# Notes on Binder Design: A Nanobody Against the Toxin RelE

The target is the addiction module toxin RelE, from the Bacteroidota/Chlorobiota group.

Target sequence: MAKRVIWSHQAHINRKEILQYWNERNKSNQYSRKLNELIKNAVIQISIFPKIGIPTDFEDVRCKTLKDYRIFYKEESDTISILSIWDCRKNPDEIKKIL

Starting nanobody, numbered sequentially along the chain: QVQLQESGGGLVQAGGSLRLSCAASGSISDINYGGWYRQAPGKQRELLASIFNNGGTNYADSVKDRFTISRDNAKNTVYLQINSLKPEDTAVYYCNSHVVDDWGDLEEYWGQGTQVTVSS

The two are predicted to dock like this:
């Protein structure tokens, strides 16, 4: 059974900024709609299989790769917290500032 | 609200086959995931197979050679073909679906279950 999913404020911002970036770059929402479906499907996978992501240096935080992005999440007793969606092309040290 | 109805269960001889159907109705435009589970008496419910709206599938090792999940988006139905049935496959089979809305909220829906009984 899937765990309950909670999105942090940061993760909501990350998703919106990612989708907006592609809409503006492509002058179309075709790719961003597809990417959003991939994000939704990844969140379902995490909710069913919380250990699917790779452990990180941050305690109890795992990440799952999706295209050029990593979804960082934390498993708790009955919930999954989506912490951030990180662009892999950015400097890794910056993730510490938003986790 | 999504409503799920399983069908296709019943009594079958060992070595036989069944096709289980999970028809979705209600607010179905955003269903991302379909899954099939089973539960035998006194045992934990186990995930057998799953399929995403992009066609991606996954199978439990115990059934991957005998079971096939598929979907028909026009009918909003997920199927589980269960072949080479054995008495140990006797269980109640449940379908479920997941929806993640544009705000990230996950909703999980379950059918009532369909009995599969395999006689030797």
């Amino acid at each position: 059974m899937a765990k309950r999913v909670i999105w942090s404020h940061q993760a909501h911002i990350n998703r919106k900024e990612i989708l907006q970036y592609w809409n503006e770059r492509n002058k179309s929402n075709q790719y961003s709609r597809k990417l959003n479906e991939l994000i939704k499907n990844a969140v379902i996978q995490i909710s069913i299989f919380p250990k699917i992501g790779i452990p990180t240096d941050f305690e109890d935080v795992r990440c799952k790769t999706l295209k050029d992005y990593r979804i960082f999440y934390k498993e708790e007793s009955d919930t999954i917290s989506i912490l951030s969606i990180w662009d892999c092309r950015k400097n890794p040290d910056e993730i510490k500032k938003i986790l | 609200q999504v409503q799920l109805q399983e069908s296709g269960g019943g009594l079958v001889q060992a070595g036989g086959s069944l096709r289980l159907s999970c028809a979705a109705s209600g607010s179905i435009s955003d269903i991302n995931y379909g899954g099939w589970y089973r539960q035998a008496p006194g045992k934990q419910r186990e995930l057998l197979a799953s399929i995403f709206n992009n066609g991606g599938t996954n199978y439990a090792d115990s059934v991957k050679d005998r079971f096939t999940i598929s979907r028909d988006n026009a009918k909003n139905t997920v199927y589980l073909q269960i072949n080479s049935l054995k008495p140990e496959d006797t269980a109640v089979y449940y379908c479920n679906s997941h929806v993640v809305d544009d705000w990230g909220d996950l909703e999980e829906y379950w059918g009532q279950g369909t009995q599969v009984t395999v006689s030797s």

Every structure and every outcome below was computed; no binding was measured.

## 1. Asn54Phe with Gly104His

Each step is compared with the best design so far, called the baseline, which here was the starting nanobody. In this step, Asn54 in CDR2 became phenylalanine and Gly104 in CDR3 became histidine. Asn54 had only grazed the target's Leu38 and Asn41, while the backbone of Gly104 had hydrogen-bonded to the target's Trp7.

Predicted affinity was lower, so the baseline stayed as it was. Neither new residue was placed reliably by the model. Two bulkier side chains may have been hard to fit, but the pair cannot be separated here.

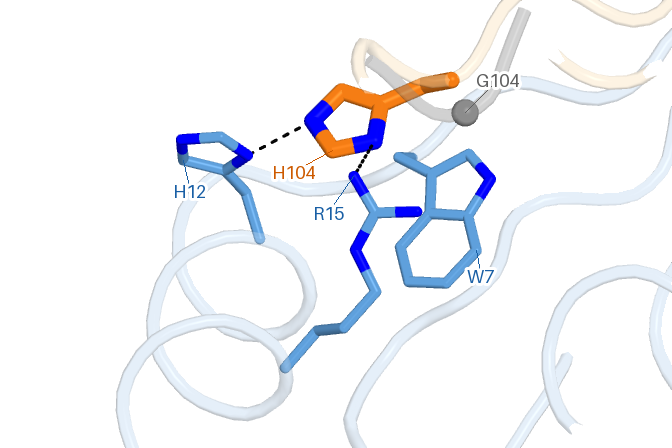
Close-up of Gly104His, with the old side chain in gray, the new one in orange and the target's Trp7, His12 and Arg15 in blue. These views use one predicted model apiece and draw its polar contacts as dashes; the description keeps to bonds found in a majority of the models.

## 2. Asn53Leu

Asn53, also in CDR2, had hydrogen-bonded to Glu37 and Asn41, two polar residues on a helix of the target. The replacement was leucine, similar in size but nonpolar.

The modelled interface deteriorated greatly, and the baseline was kept. No trustworthy position emerged for Leu53. The likely reason is that leucine's side chain cannot form hydrogen bonds, which would leave the polar Glu37 and Asn41 without their partner.

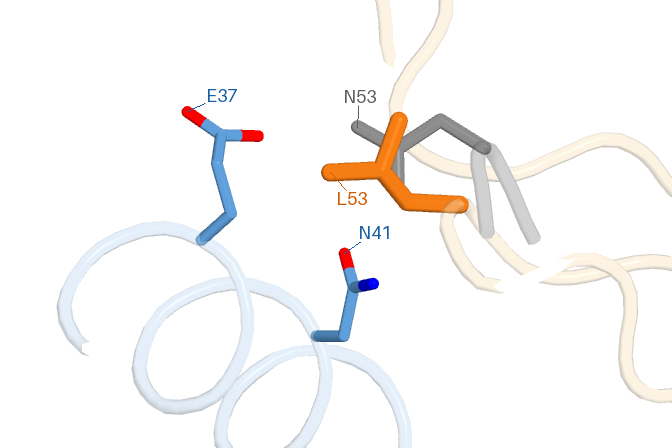
Asn53Leu laid onto the earlier design's pose, with the target's Glu37 and Asn41.

## 3. Asp102Gly

Asp102 sits in CDR3, where its backbone had hydrogen-bonded to the target's Arg15. Glycine kept the backbone but removed the acidic side chain.

This replacement was predicted to diminish binding, and the baseline did not change. The model gave no dependable placement for Gly102. Since glycine still has a backbone to offer, the loss may reflect a more flexible loop or the missing negative charge near Arg15; the contacts do not settle which.

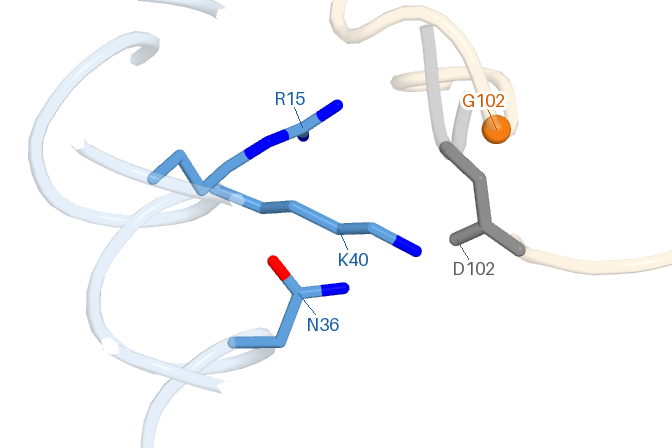
Close-up of Asp102Gly with the target's Arg15, Asn36 and Lys40.

## 4. Asn32Thr with Phe52Ile

Two residues changed together. Asn32 in CDR1 had hydrogen-bonded to the target's Glu37 and Asn41 and rested against Ile44. Phe52 in CDR2 had covered Asn41, Ile44 and Gln45 on the same helix. They became threonine and isoleucine.

The variant came out far behind in the prediction, leaving the baseline in place. Neither new side chain had a pose worth trusting. Isoleucine is smaller than phenylalanine and lacks its aromatic ring, so it may have covered less of the helix, but the share owed to threonine is unknown.

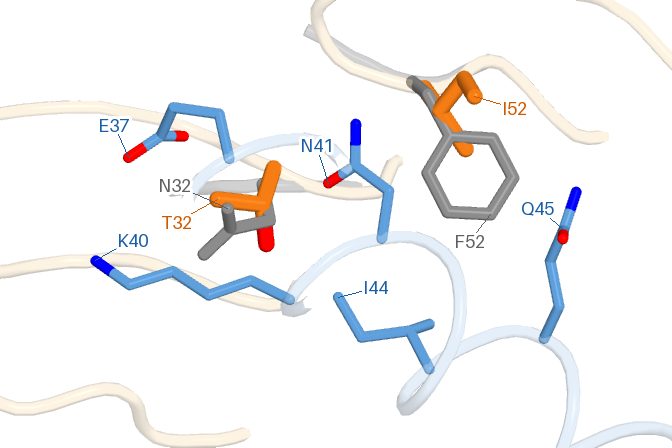
Asn32Thr and Phe52Ile laid onto the earlier design's pose, with the target's Glu37, Lys40, Asn41, Ile44 and Gln45.

## 5. Phe52Gln

Here Phe52 changed alone, from an aromatic side chain to the polar glutamine. Its contacts in the baseline were again Asn41, Ile44 and Gln45 of the target.

Predicted affinity decreased sharply, and the baseline was retained. The model could not place Gln52 with any certainty. Because nothing else changed, the drop belongs to this position: a polar side chain is probably a poor substitute for a large nonpolar one beside Ile44.

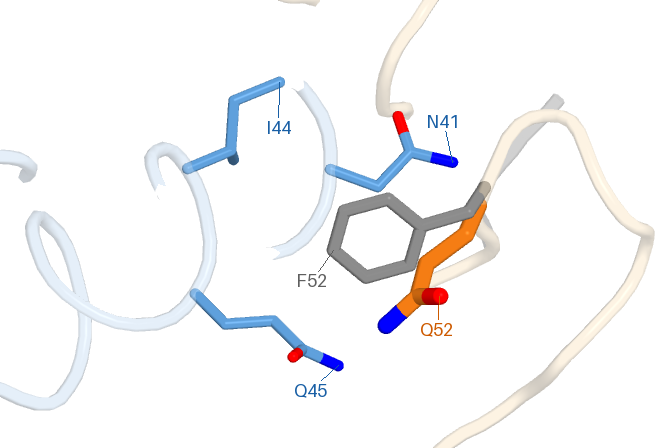
Phe52Gln laid onto the earlier design's pose, with the target's Asn41, Ile44 and Gln45.

## 6. Asn54Ala

Asn54 returned, this time as the only change. It lies at the edge of the CDR2 contact, with light touches on the target's Leu38 and Asn41. Alanine cut the side chain back to a single methyl group.

Predicted affinity was again lower than the baseline's, which therefore stood. Ala54 had no reliable pose. Such slight contacts do not explain the loss well; asparagine's polarity may have helped the loop hold its shape, though that is only a guess.

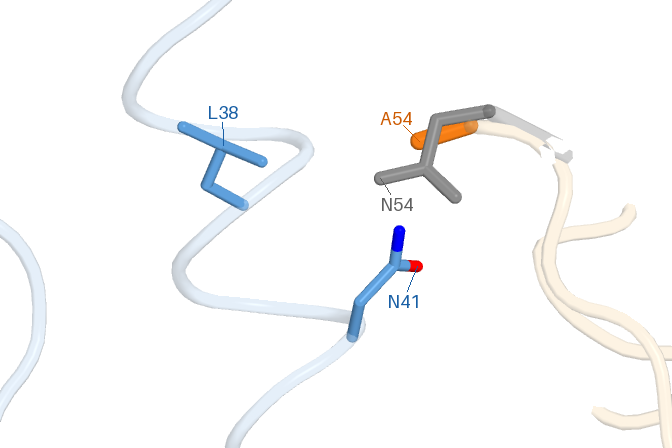
Close-up of Asn54Ala with the target's Leu38 and Asn41.

## 7. Asn53Ile with Trp103Glu

Asn53, the hydrogen-bonding partner of the target's Glu37 and Asn41, became isoleucine. In CDR3, Trp103, which had made only marginal contact with His12 and Arg15, became glutamate.

The double replacement came out behind in the prediction, and the baseline carried on. Neither residue was confidently positioned. Isoleucine, like leucine in step 2, has no side-chain hydrogen bonds to offer, which may account for some of the loss. An acid near Arg15 looks sensible on charge alone, yet its own effect was not isolated.

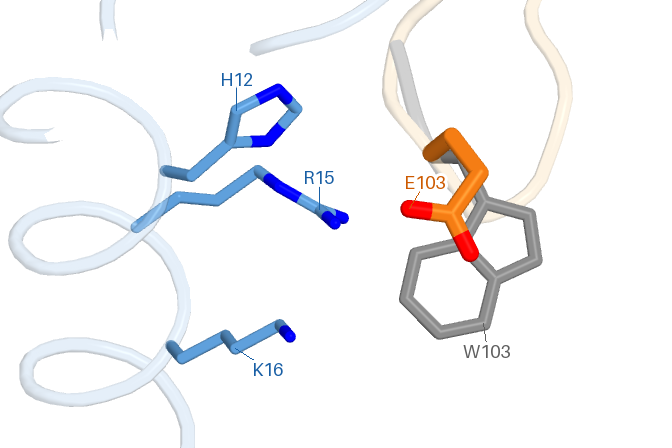
Close-up of Trp103Glu with the target's His12, Arg15 and Lys16.

## 8. His98Ser

His98 in CDR3 had lain against Ile44 and Ile48, two nonpolar residues on the target's helix. Serine replaced it with something much smaller and still polar.

The modelled interface was far worse, so the baseline remained. Ser98 could not be placed dependably. As a single change, this shows that position 98 mattered to the prediction; serine was probably too small and too polar to cover the two isoleucines.

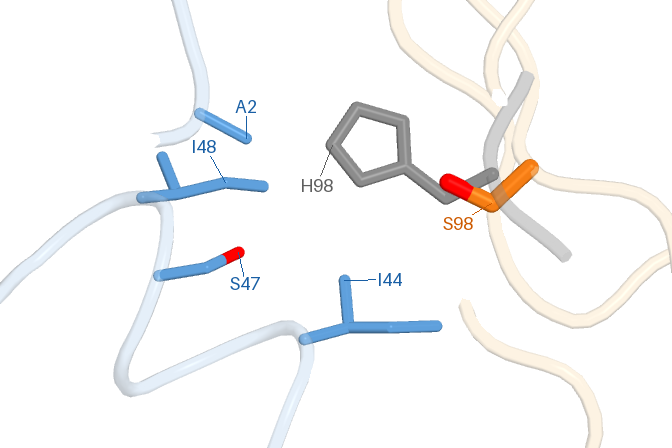
His98Ser laid onto the earlier design's pose, with the target's Ala2, Ile44, Ser47 and Ile48.

## 9. Asp102Glu

Asp102 was revisited, now with glutamate, which keeps the negative charge on a side chain one carbon longer. The baseline contact was the backbone hydrogen bond to the target's Arg15.

Predicted affinity was about the same, and the baseline was not replaced. The backbone hydrogen bond to Arg15 was still present in the model. With charge and contact both preserved, a near tie is unsurprising.

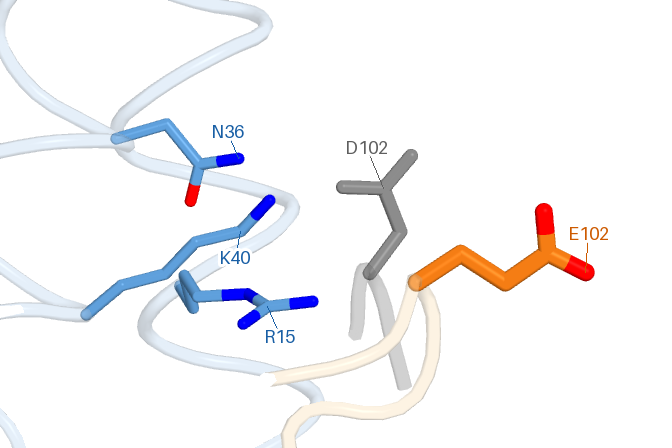
Close-up of Asp102Glu with the target's Arg15, Asn36 and Lys40.

## 10. Tyr33Gly with Asn58Ser

Tyr33 in CDR1 had set its aromatic ring against the target's Ile44 and Ile48. Asn58 in CDR2 had brushed Phe49, in a loop of the target. They became glycine and serine.

This pair was predicted to diminish binding severely, and the baseline held. Both new residues lacked a believable placement. Removing the whole tyrosine side chain probably uncovered the isoleucines, but Asn58Ser was never tested by itself, so its part stays open.

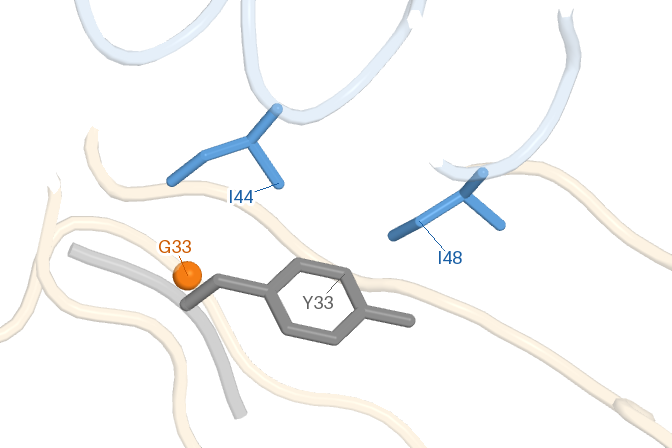
Close-up of Tyr33Gly with the target's Ile44 and Ile48.

## 11. Phe52Leu with Asn53Asp

Neighbors in CDR2 changed together. Phe52, which covered the target's Asn41, Ile44 and Gln45, became leucine; Asn53, hydrogen-bonded to Glu37 and Asn41, became aspartate.

Predicted affinity decreased, and the baseline was unchanged. The model offered no firm pose for either. Aspartate would have brought a negative charge close to the negatively charged Glu37, a likely source of repulsion, while leucine gave up the aromatic ring. The two effects cannot be told apart.

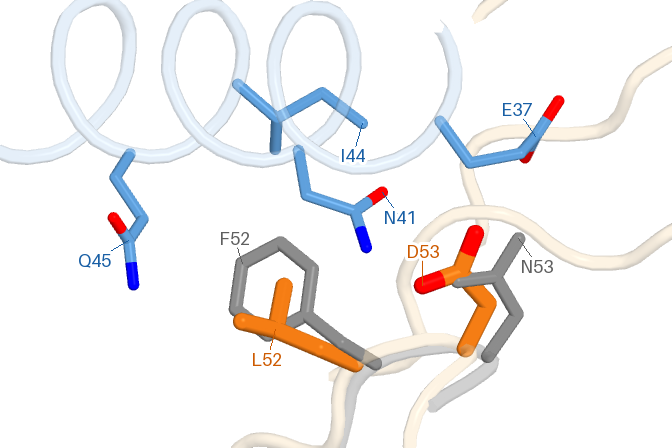
Phe52Leu and Asn53Asp laid onto the earlier design's pose, with the target's Glu37, Asn41, Ile44 and Gln45.

## 12. Tyr33Arg with His98Met

Tyr33 and His98 had shared the same two target residues, Ile44 and Ile48. Tyrosine became the positively charged arginine, and histidine became methionine, which is flexible and nonpolar.

The variant fell far behind in the prediction, and the baseline stayed in use. Neither side chain settled into a credible position. A charge facing two isoleucines is a plausible cause, which would leave methionine's own merit untested.

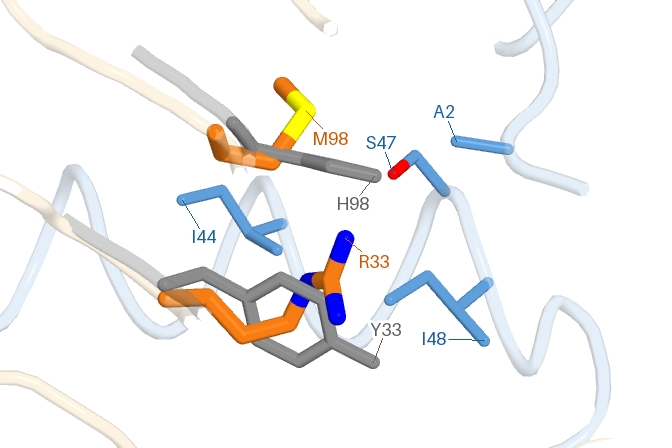
Tyr33Arg and His98Met laid onto the earlier design's pose, with the target's Ala2, Ile44, Ser47 and Ile48.

## 13. Tyr33Lys with His98Gln

The same two positions changed again, with the same isoleucines, Ile44 and Ile48, opposite them. Tyrosine became lysine, and histidine became glutamine.

The modelled interface again deteriorated greatly, so the baseline was kept. Both placements were unreliable. Here a charged and a polar side chain faced a nonpolar patch, a mismatch that probably contributed, though in unknown proportions.

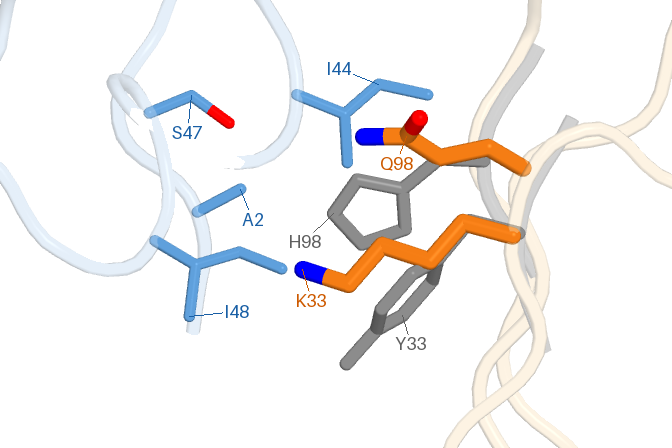
Tyr33Lys and His98Gln laid onto the earlier design's pose, with the target's Ala2, Ile44, Ser47 and Ile48.

## 14. Trp103Gly with Glu108Ile

Both changes fell in CDR3. Trp103 had made slight contact with the target's His12 and Arg15 and became glycine. Glu108, whose side chain had hydrogen-bonded to the backbone of Ala2, became isoleucine.

This pair was predicted to boost binding, and it became the new baseline. Gly103 kept light contact with His12 and Arg15, and Ile108 lightly touched Ala2. The hydrogen bond from position 108 was gone, and the binder's Leu106 no longer rested on Ile44. The listed contacts therefore do not explain the gain, and neither replacement can claim it.

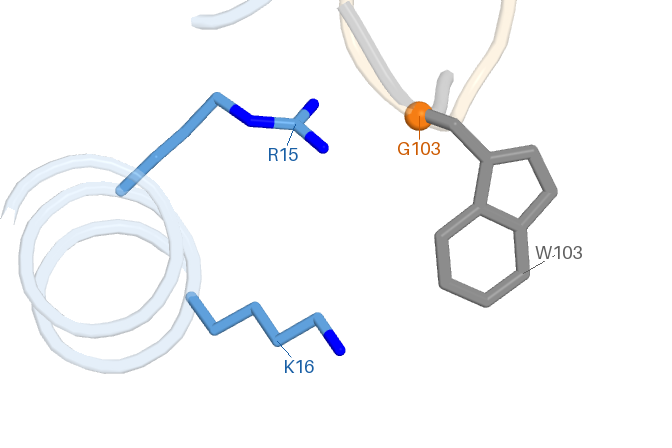
Close-up of Trp103Gly with the target's Arg15 and Lys16.

## 15. Asn53Thr with His98Phe

Starting from the new baseline, with Gly103 and Ile108, Asn53 became threonine and His98 became phenylalanine. Asn53 had hydrogen-bonded to the target's Glu37 and Asn41; His98 had lain against Ile44 and Ile48.

Predicted affinity was far lower, and the baseline from step 14 remained. No sound pose was found for either residue. Phenylalanine is nonpolar, as the isoleucines would seem to invite, but it is also bulky and may not have fitted; threonine's share is unresolved.

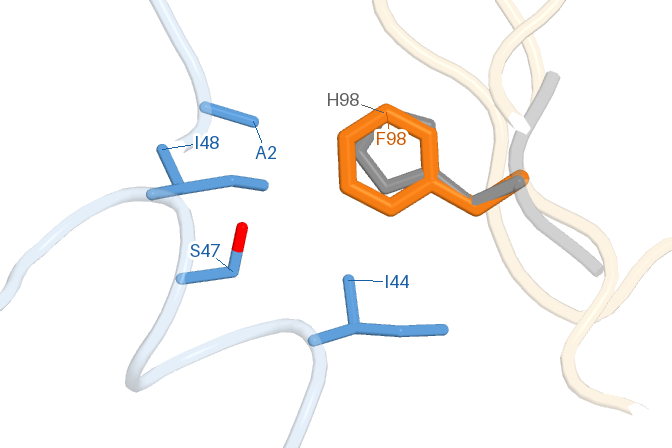
Close-up of His98Phe with the target's Ala2, Ile44, Ser47 and Ile48.

## 16. Gly104Met

Gly104 in CDR3, with its backbone hydrogen bond to the target's Trp7, became methionine. This put a long, nonpolar side chain where there had been none.

Predicted affinity increased, and the variant became the baseline. Met104 now lay against Trp7, His12, Arg15 and Lys40. The backbone hydrogen bonds from position 104 to Trp7 and from Asp102 to Arg15 were lost. The broad new contact probably outweighed them.

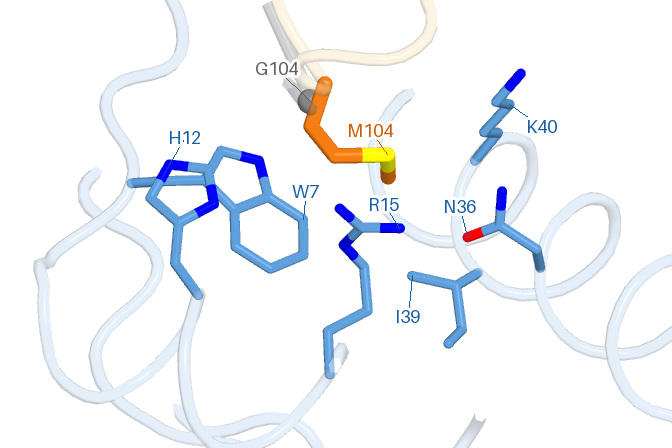
Close-up of Gly104Met with the target's Trp7, His12, Arg15, Asn36, Ile39 and Lys40.

## 17. His98Leu

With Met104 now in place, His98 changed alone. It still faced the target's Ile44 and Ile48, and its replacement was leucine, nonpolar and moderate in size.

The variant came out far ahead in the prediction and became the baseline. Leu98 kept contact with both isoleucines and added Ala2, while Met104 lost its contact with His12. Leucine's nonpolar character probably suits this patch better than histidine's ring, which is partly polar.

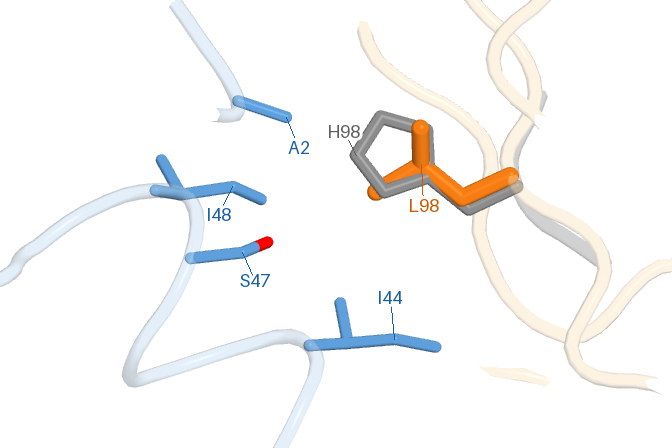
Close-up of His98Leu with the target's Ala2, Ile44, Ser47 and Ile48.

## 18. Asn53Thr

Asn53, still hydrogen-bonded to the target's Glu37 and Asn41, became threonine, this time with nothing else altered. Threonine is shorter but can also form hydrogen bonds.

Predicted affinity was lower, and the baseline from step 17 was kept. Thr53 only skimmed Asn41, both hydrogen bonds disappeared, and the neighboring Phe52 lost its contact with Asn41. The shorter side chain probably could not serve both polar partners.

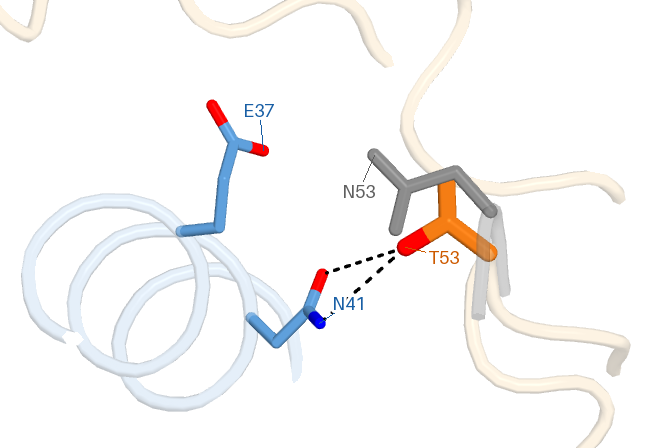
Close-up of Asn53Thr with the target's Glu37 and Asn41.

## The final design

The best design was the one from step 17. It carried Trp103Gly, Gly104Met, Glu108Ile and His98Leu, and its predicted affinity was far higher than the starting nanobody's.

Final sequence: QVQLQESGGGLVQAGGSLRLSCAASGSISDINYGGWYRQAPGKQRELLASIFNNGGTNYADSVKDRFTISRDNAKNTVYLQINSLKPEDTAVYYCNSLVVDDGMDLEIYWGQGTQVTVSS

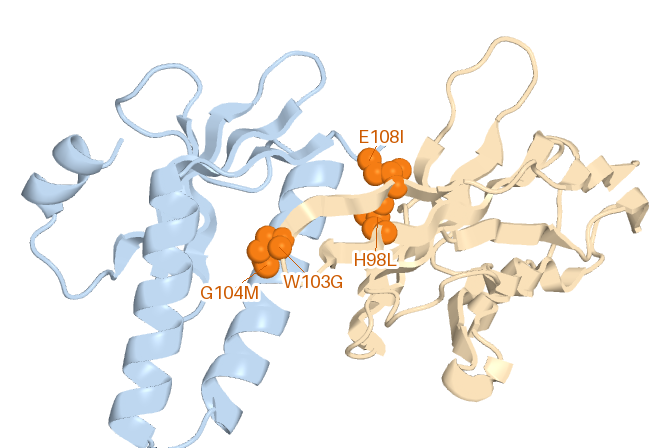
The whole final complex, with the target in pale blue, the binder in pale orange and the side chains that differ from the start as orange spheres.

## What this target wants from a binder

The predictions favor a nonpolar center with polar contacts beside it. The center is the target's helix around Ile44 and Ile48, met by binder positions 33, 52 and 98. Position 98 favored leucine; serine failed badly alone, and glutamine, methionine and phenylalanine failed in pairs, so being nonpolar may not be enough. At position 52, keep phenylalanine: glutamine was far worse alone, and isoleucine and leucine lost in company. Tyrosine is the safe choice at 33, though its replacements were never tested singly.

Beside that patch, position 53 should stay asparagine, which reaches both Glu37 and Asn41. Leucine and threonine each lost alone, and isoleucine and aspartate lost in pairs. Asn54 is also best left alone, despite its slight contacts.

In CDR3, methionine at 104 offers nonpolar cover across Trp7, Arg15 and Lys40; histidine there lost, but only alongside another change. At 102, an acid is preferable to glycine, with aspartate and glutamate about equal. Glycine at 103 and isoleucine at 108 are worth keeping as a pair, since their separate effects are unknown.

Above all, the predictions advise against putting charged or small polar side chains over the isoleucines, and against giving up the hydrogen bonds to Glu37 and Asn41.